The starting design was a 120-residue nanobody that sat across a helical face and a neighbouring loop of its target, a transposase IS200-like domain-containing protein. Every structure and outcome here came from a predictive model, and none was measured in a lab.

Target sequence: MSDLIHDRTTVYSIGYHIVWSVKYRKDVLIGKVEKSLKQILIDIANEKEFIIKEMEIMSDSVHLFVSAKPKYSPSYIYKMLKGISGRRLFIKYPGLKKKLYKGHLWNLQTYVETVGHISEDTIERYIQDQKKK

Starting nanobody: QVQLQESGGGLVQAGGSLRLSCAASGSISSLNIMGWYRQAPGKQRELVAAIDVDGVTNYANSVKGRFTISRDNAANTVYLQMNSLKPEDTAVYYCNVLDFRGDVAEGEYWGQGTQVTVSS

Backbone model:
């Protein structure tokens, strides 16, 4: 009982570095689409009880540092963020489909790395450095 | 295959109201976006309103506050309540369904359209 309170510095803070890209690296995440995607991802995180600690949206990719309760698998986390965000972008920007090959927004592959608290600062700097490109 | 059955168009005086409905039948996934587009003579087809299965909506700026989109997921039916109609709302209104497999927009279906005419 007391061990739970004093010994568990990371039990509620499992972090993930998550990266995925637009299919064929098309530069579609720009301007209003980029701004909308940021808000959409924030909304999804709030709805699903994920915490986005850092986020950078490039013209063709999404880079996130996300923490979530241990009960949520990393695959559940990125499937919710990718799947819901894709569909919500289509509702907000119906013309987006015309810029995409066969209706594919996201690549199937998603990079996921579990992040301990020692490496969190390194991941946060990596994400921040995407803005400077 | 998905079939769309539209109803509810007609002639109405400015300031009046109409309600459009569109029922989708056939093989449609549990993940879709239903909506309404319109096309006035000599103009391009434009989005009016769209709604997904979770009730997330998008409206054209020209109809915000006047039109309300809703859906019945069990019946795969979408509705457009059009209030405070203006002559510039005169157009053919088309039902649209965008069907998804995961995050892929795999199918797009259109109704035949229903005429809405708003007299001044």
């Amino acid at each position: 009982m007391s061990d739970l309170i004093h010994d568990r510095t990371t039990v509620y803070s499992i972090g993930y570095h998550i990266v995925w890209s637009v299919k064929y690296r098309k530069d579609v995440l720009i301007g209003k689409v980029e701004k909308s995607l940021k808000q959409i991802l924030i909304d999804i995180a709030n709805e699903k009880e994920f915490i986005i600690k850092e986020m950078e949206i490039m013209s063709d990719s999404v880079h996130l540092f996300v923490s979530a309760k241990p009960k949520y698998s990393p695959s559940y986390i990125y499937k919710m963020l990718k799947g819901i965000s894709g569909r919500r972008l289509f509702i907000k920007y119906p013309g987006l489909k015309k810029k995409l090959y066969k209706g594919h927004l996201w690549n199937l592959q998603t990079y996921v790395e579990t992040v301990g608290h020692i490496s969190e600062d390194t991941i946060e700097r990596y994400i921040q450095d995407q803005k400077k490109k | 295959q998905v079939q769309l059955q539209e109803s509810g168009g007609g002639l109405v005086q400015a300031g009046g109201s109409l309600r459009l409905s569109c029922a989708a039948s056939g093989s449609i996934s549990s993940l879709n976006i239903m909506g309404w587009y319109r096309q006035a003579p000599g103009k391009q087809r434009e989005l009016v309103a769209a709604i997904d299965v979770d009730g997330v909506t998008n409206y054209a700026n020209s109809v915000k506050g006047r039109f309300t989109i809703s859906r019945d997921n069990a019946a795969n039916t979408v509705y457009l309540q059009m209030n405070s109609l203006k002559p510039e709302d005169t157009a053919v209104y088309y039902c649209n369904v965008l069907d998804f497999r995961g995050d892929v927009a795999e199918g797009e279906y259109w109704g035949q359209g229903t005429q809405v005419t708003v007299s001044s």

Numbering runs sequentially along each chain, without an antibody scheme. The binder's Ile33, Leu98, Phe100 and Ala105 gathered around target Phe90, while its Ile33, Ala50 and Asn58 met target Ile91. Binder Leu31 and Phe100 lay against target Arg87, and binder Glu108 formed a salt bridge with target Lys97. Each candidate carried mutations made on the template, meaning the best design so far, and was compared with it.

There was reason to expect that the first candidate, p.Leu98Lys, bound more weakly. In CDR3, Leu98 had rested against target Phe90 and Lys97, whereas the lysine found no lasting partner. Binder Ala105 also left Phe90. A positive charge probably suited neither neighbour, and a new salt bridge from binder Asp54 to target Arg88 did not compensate.

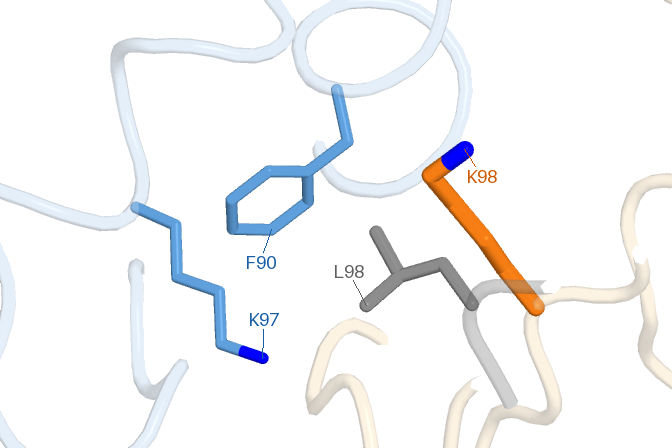
The p.Leu98Lys site with target Phe90 and Lys97, showing the old side chain in gray, the new in orange and target residues in blue. Dashes in these pictures mark polar contacts in a single prediction; the text goes by what most predictions agree on, which may be fewer bonds.

With p.Asp52Thr and p.Ala105Met, the predicted complex was much looser, and the binder could not be placed reliably. Asp52 in CDR2 had grazed target Arg88 and Ile91. Ala105 in CDR3 had touched target Phe90 and shared a backbone hydrogen bond with target Gly103. Lost charge and added bulk could not be separated here.

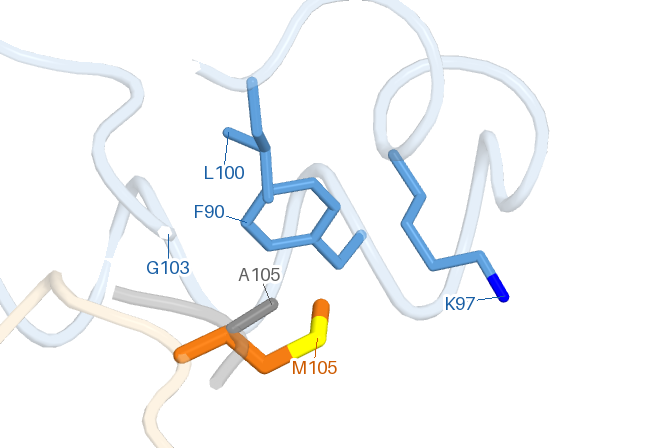
The p.Ala105Met site with target Phe90, Lys97, Leu100 and Gly103.

The candidate pairing p.Ile33Tyr with p.Phe100Leu was predicted to be strongly affinity-lowering, and its pose was uncertain. Ile33 in CDR1 had covered target Phe90 and Ile91, and Phe100 in CDR3 had covered target Arg87 and Phe90. Enlarging one and shrinking the other may have spoiled a close hydrophobic fit.

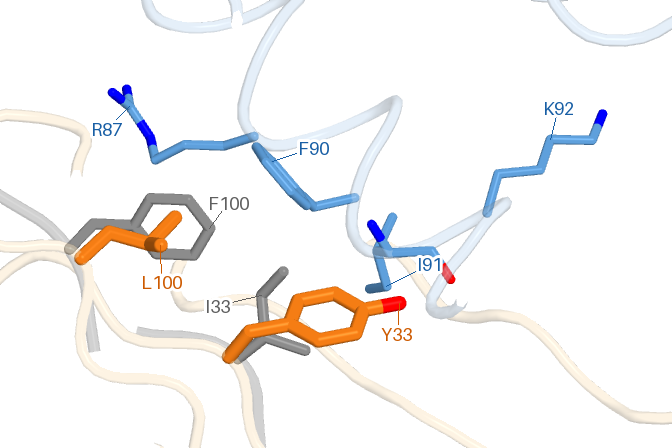
Mutations p.Ile33Tyr and p.Phe100Leu overlaid on the template pose, with target Arg87, Phe90, Ile91 and Lys92.

After p.Val56Gly and p.Asn58Val in CDR2, much of the modelled affinity was lost, along with any dependable pose. Val56 had only brushed target Arg88 and Ile91, while Asn58 had leaned on Ile91 and hydrogen-bonded to its backbone. Glycine removed a side chain and valine removed a polar group, so either might have mattered.

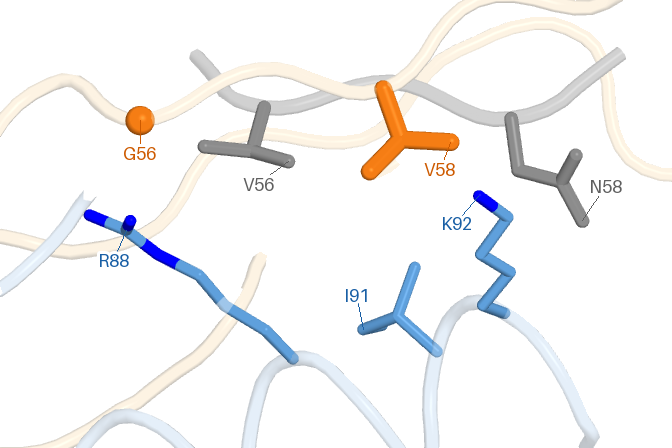
Mutations p.Val56Gly and p.Asn58Val with target Arg88, Ile91 and Lys92.

Next came p.Leu98Tyr with p.Glu108Tyr, expected to make binding far weaker. No clear arrangement emerged. Two bulky rings replaced the leucine beside target Phe90 and Lys97 and the glutamate paired with Lys97, so crowding and the missing salt bridge were both plausible causes.

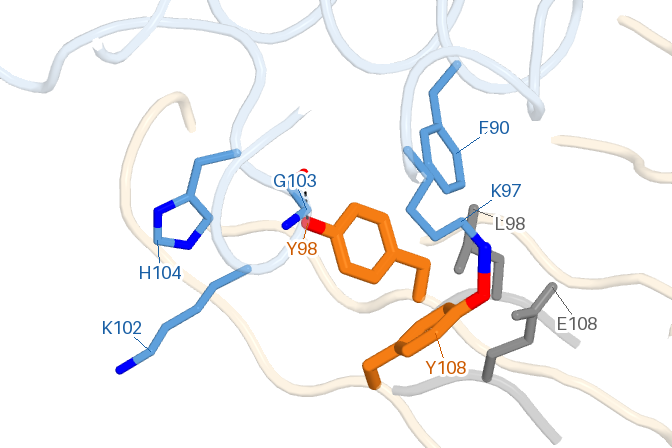
Mutations p.Leu98Tyr and p.Glu108Tyr with target Phe90, Lys97, Lys102, Gly103 and His104.

The complex bearing p.Asp103Lys was likely far looser than the template's, with its geometry unresolved. This CDR3 aspartate had lain against target Trp106. Target Lys82 was nearby, so reversing the charge may have introduced repulsion.

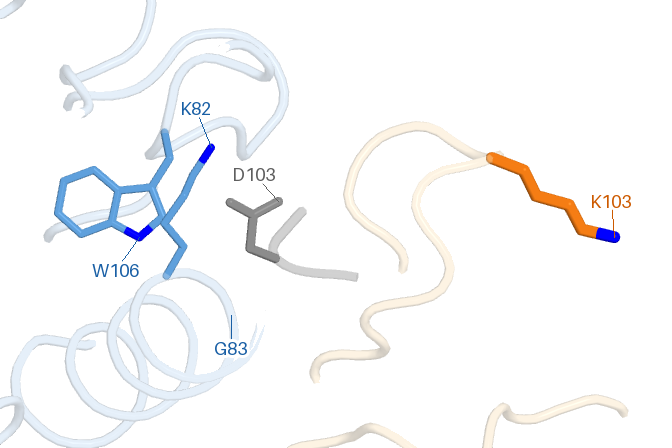
Mutation p.Asp103Lys overlaid on the template pose, with target Lys82, Gly83 and Trp106.

On its own, p.Asn58Thr was computed to be sharply affinity-lowering and gave no trustworthy placement. Threonine is shorter than asparagine and, like the valine tried earlier, branches near the backbone. That shape may have fitted poorly against target Ile91.

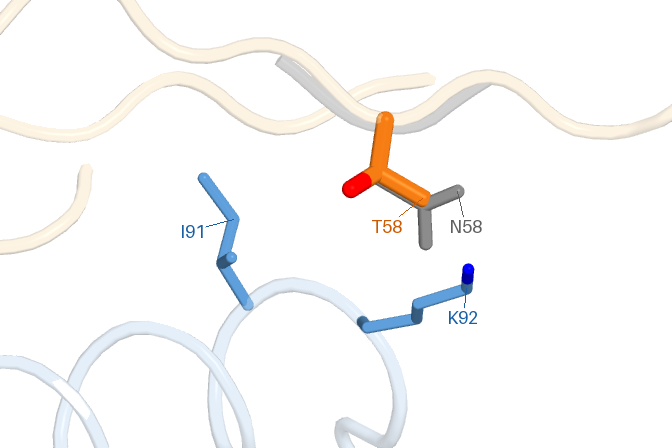
Mutation p.Asn58Thr overlaid on the template pose, with target Ile91 and Lys92.

As a result of p.Ala50Glu and p.Glu108Arg, predicted affinity fell steeply and the docking became doubtful. The first put a charge where a CDR2 methyl group had touched target Ile91. The second turned the partner of target Lys97 positive. Both looked unfavorable, though neither was tested alone.

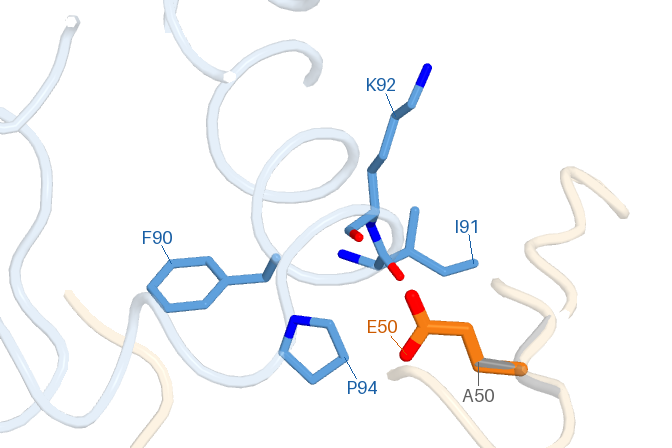
Mutation p.Ala50Glu overlaid on the template pose, with target Phe90, Ile91, Lys92 and Pro94.

There was reason to expect that p.Phe100Tyr made binding much weaker, and no settled pose was found. Only a hydroxyl had been added to the ring lying against target Arg87 and Phe90, which suggested a snug site with little room for a polar tip.

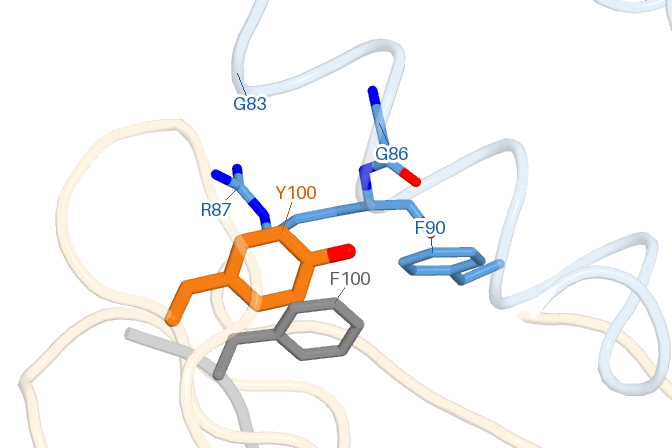
Mutation p.Phe100Tyr with target Gly83, Gly86, Arg87 and Phe90.

With p.Val56Trp, the modelled complex was tighter, and this candidate became the template. Where valine had hardly reached the target, the indole spread over target Arg88, Ile91 and Lys92, whose long side chains suit a broad ring. Binder Asp103 gained contact with target Gly86 and a hydrogen bond to the backbone of target Leu105. The gain came even though binder Asn58 lost its hydrogen bond and binder Asp54 approached the like-charged target Glu47.

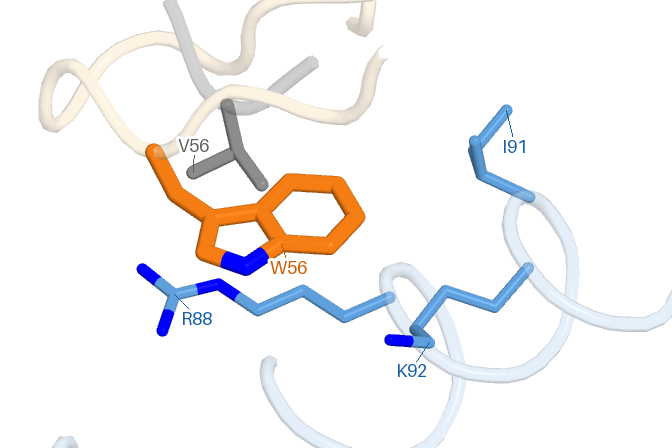
Mutation p.Val56Trp with target Arg88, Ile91 and Lys92.

On that template, p.Asp103Tyr was predicted to be affinity-lowering. Aspartate had touched target Gly86 and Trp106 and hydrogen-bonded to the backbone of target Leu105 and Trp106. Tyrosine lay against target Lys82, Gly83 and Trp106 without those bonds, apparently a poor trade, although binder Ala105 regained its backbone bond to target Gly103.

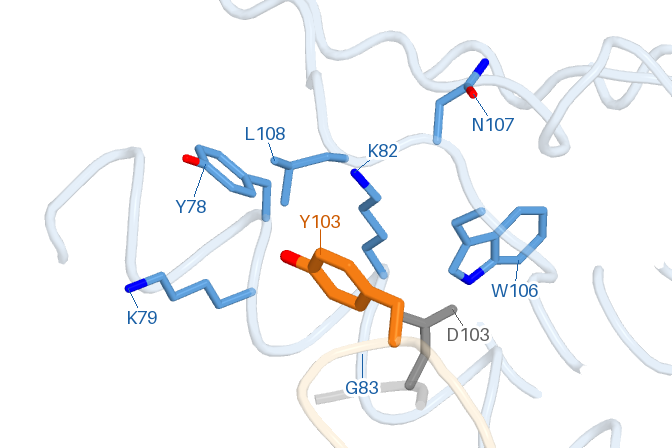
Mutation p.Asp103Tyr with target Tyr78, Lys79, Lys82, Gly83, Trp106, Asn107 and Leu108.

Through p.Trp56Phe, computed affinity was lost. Phenylalanine reached the same target residues, Arg88, Ile91 and Lys92, but its smaller ring presumably covered less of them. Binder Asn58 recovered its hydrogen bond, while binder Asp103 lost its hold on target Gly86 and Leu105.

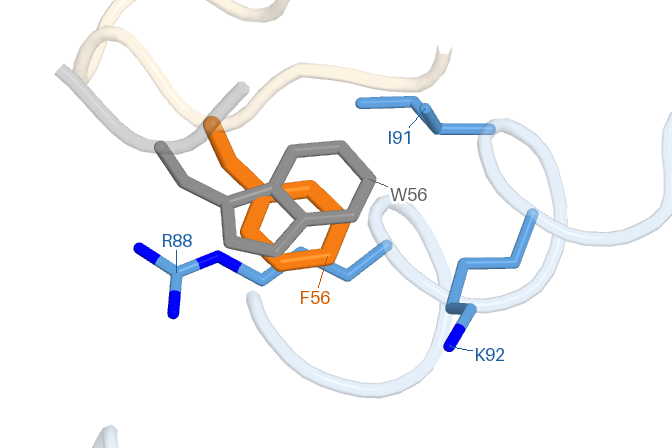
Mutation p.Trp56Phe with target Arg88, Ile91 and Lys92.

Combining p.Ala50Gly with p.Ala105Met was expected to make binding stronger, and both were carried forward. Position 50 only skimmed target Ile91 before and after. At 105, alanine's contact with target Phe90 gave way to methionine lying along target Lys97, with a backbone hydrogen bond to target Gly103. Binder Leu47 met target Pro94, binder Asn58 met target Lys92, and binder Asp103 lost its bonds to the target backbone. Neither mutation could claim the credit, but methionine was evidently acceptable in this setting.

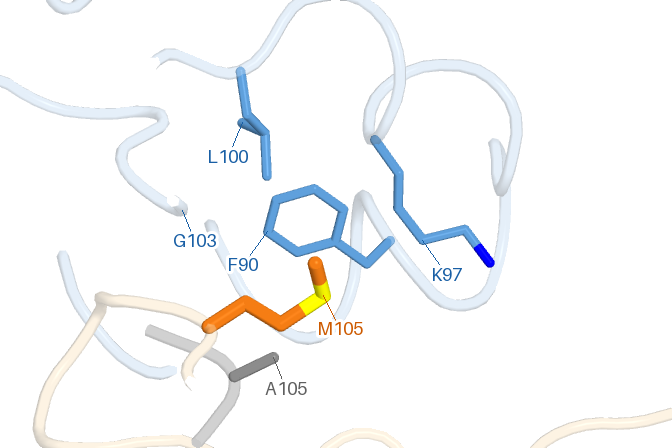
The p.Ala105Met site with target Phe90, Lys97, Leu100 and Gly103.

When p.Asp103Tyr was tried on this template, the complex was likely tighter, and the mutation was kept. Aspartate now had a salt bridge to target Lys82 and contact with target Trp106. Tyrosine instead nestled among target Lys79, Lys82, Gly83 and Leu108, and binder Ile33 gained contact with target Phe90. The reversal from the earlier attempt perhaps arose because no backbone hydrogen bonds were left to sacrifice.

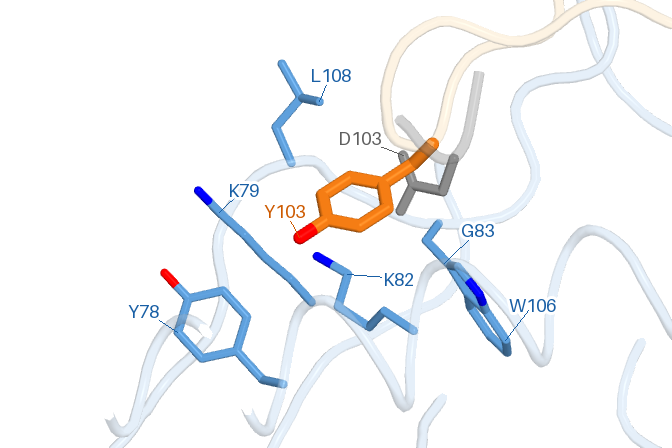
Mutation p.Asp103Tyr with target Tyr78, Lys79, Lys82, Gly83, Trp106 and Leu108.

The candidate with p.Leu31Asp and p.Asn96Gln was modelled as roughly affinity-preserving, so the template stayed. In CDR1, aspartate kept leucine's contact with target Arg87 and added a salt bridge. Neither residue at binder position 96 engaged the target consistently.

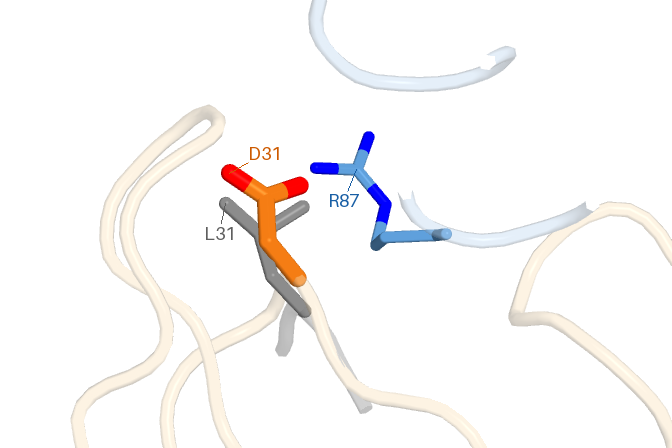
Mutation p.Leu31Asp with target Arg87.

With p.Leu31Asp and p.Trp56Ile, a great deal of predicted affinity was lost and the pose became unreliable. Since aspartate beside target Arg87 had just been tolerated, suspicion fell on removing the indole from target Arg88 and Ile91.

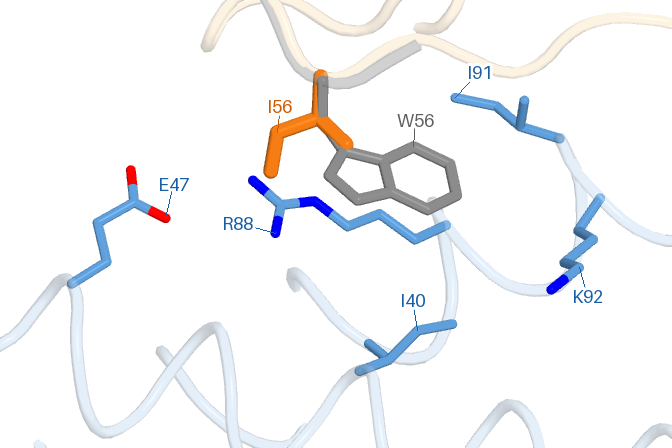
Mutation p.Trp56Ile overlaid on the template pose, with target Ile40, Glu47, Arg88, Ile91 and Lys92.

There was reason to expect that p.Asp54Thr with p.Phe100Pro bound far more weakly, and no convincing complex formed in the model. Asp54 in CDR2 had been at the fringe of target Ile84 and Arg88. Proline removed the ring from target Arg87 and Phe90 and constrained the CDR3 backbone, making it the likelier, though unproven, cause.

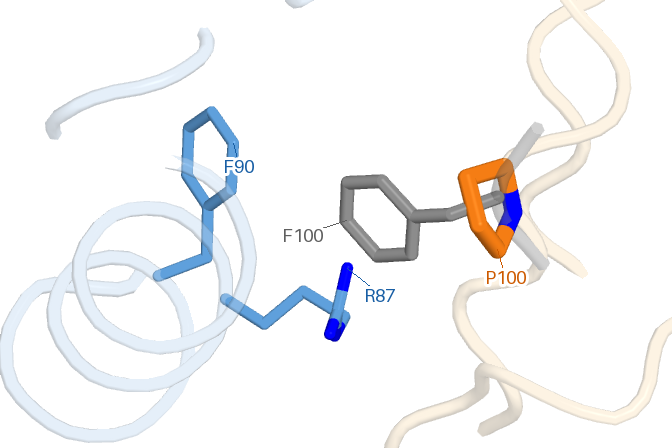
Mutation p.Phe100Pro overlaid on the template pose, with target Arg87 and Phe90.

With p.Leu31Asp alone, the predicted complex was about as tight as the template's, and the mutation was not adopted. The salt bridge to target Arg87 reappeared, its benefit perhaps offset by the cost of stripping water from the charges.

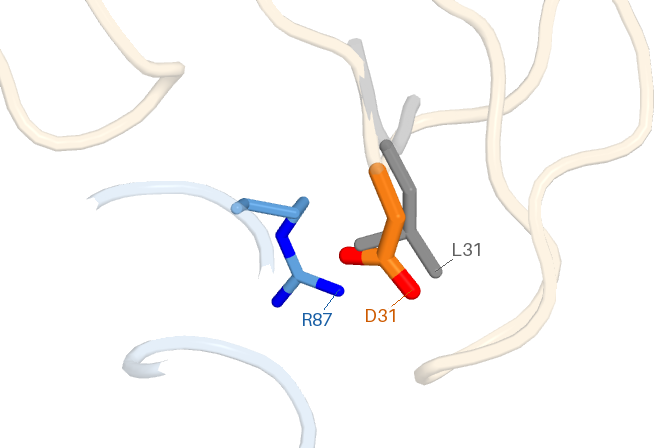
Mutation p.Leu31Asp with target Arg87.

The best design therefore carried p.Ala50Gly, p.Val56Trp, p.Asp103Tyr and p.Ala105Met. It was predicted to bind far better than the start, through a confidently modelled interface.

Final nanobody: QVQLQESGGGLVQAGGSLRLSCAASGSISSLNIMGWYRQAPGKQRELVAGIDVDGWTNYANSVKGRFTISRDNAANTVYLQMNSLKPEDTAVYYCNVLDFRGYVMEGEYWGQGTQVTVSS

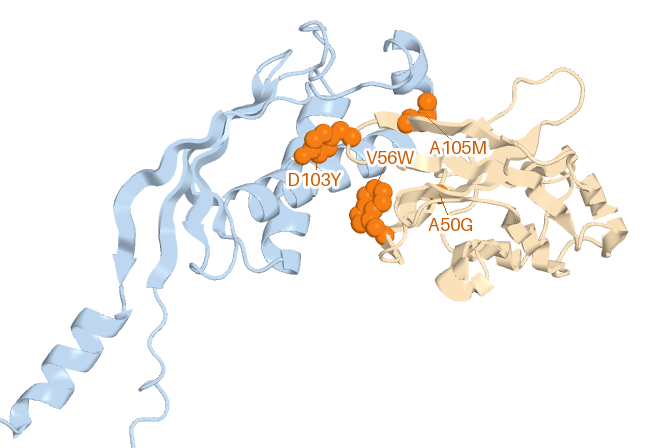
The whole final complex, with the target in pale blue, the binder in pale orange and side chains that differ from the start as orange spheres.

Overall, the predictions favored hydrophobic cover for target Arg87, Phe90 and Ile91, supplied by binder Ile33 and Phe100, with tryptophan at binder position 56 spanning target Arg88 and Ile91. They favored tyrosine at binder 103, against target Lys79, Lys82, Gly83 and Leu108, but only once Gly50 and Met105 were present. Target Lys97 was partnered by binder Met105 and Glu108, and target Arg88 by binder Asp52, although those acids were never changed alone. Binder position 31 accepted leucine or aspartate. The changes to avoid, by these predictions, were lysine at binder 98 or 103, a hydroxyl on Phe100, threonine in place of Asn58 and a smaller side chain in place of Trp56.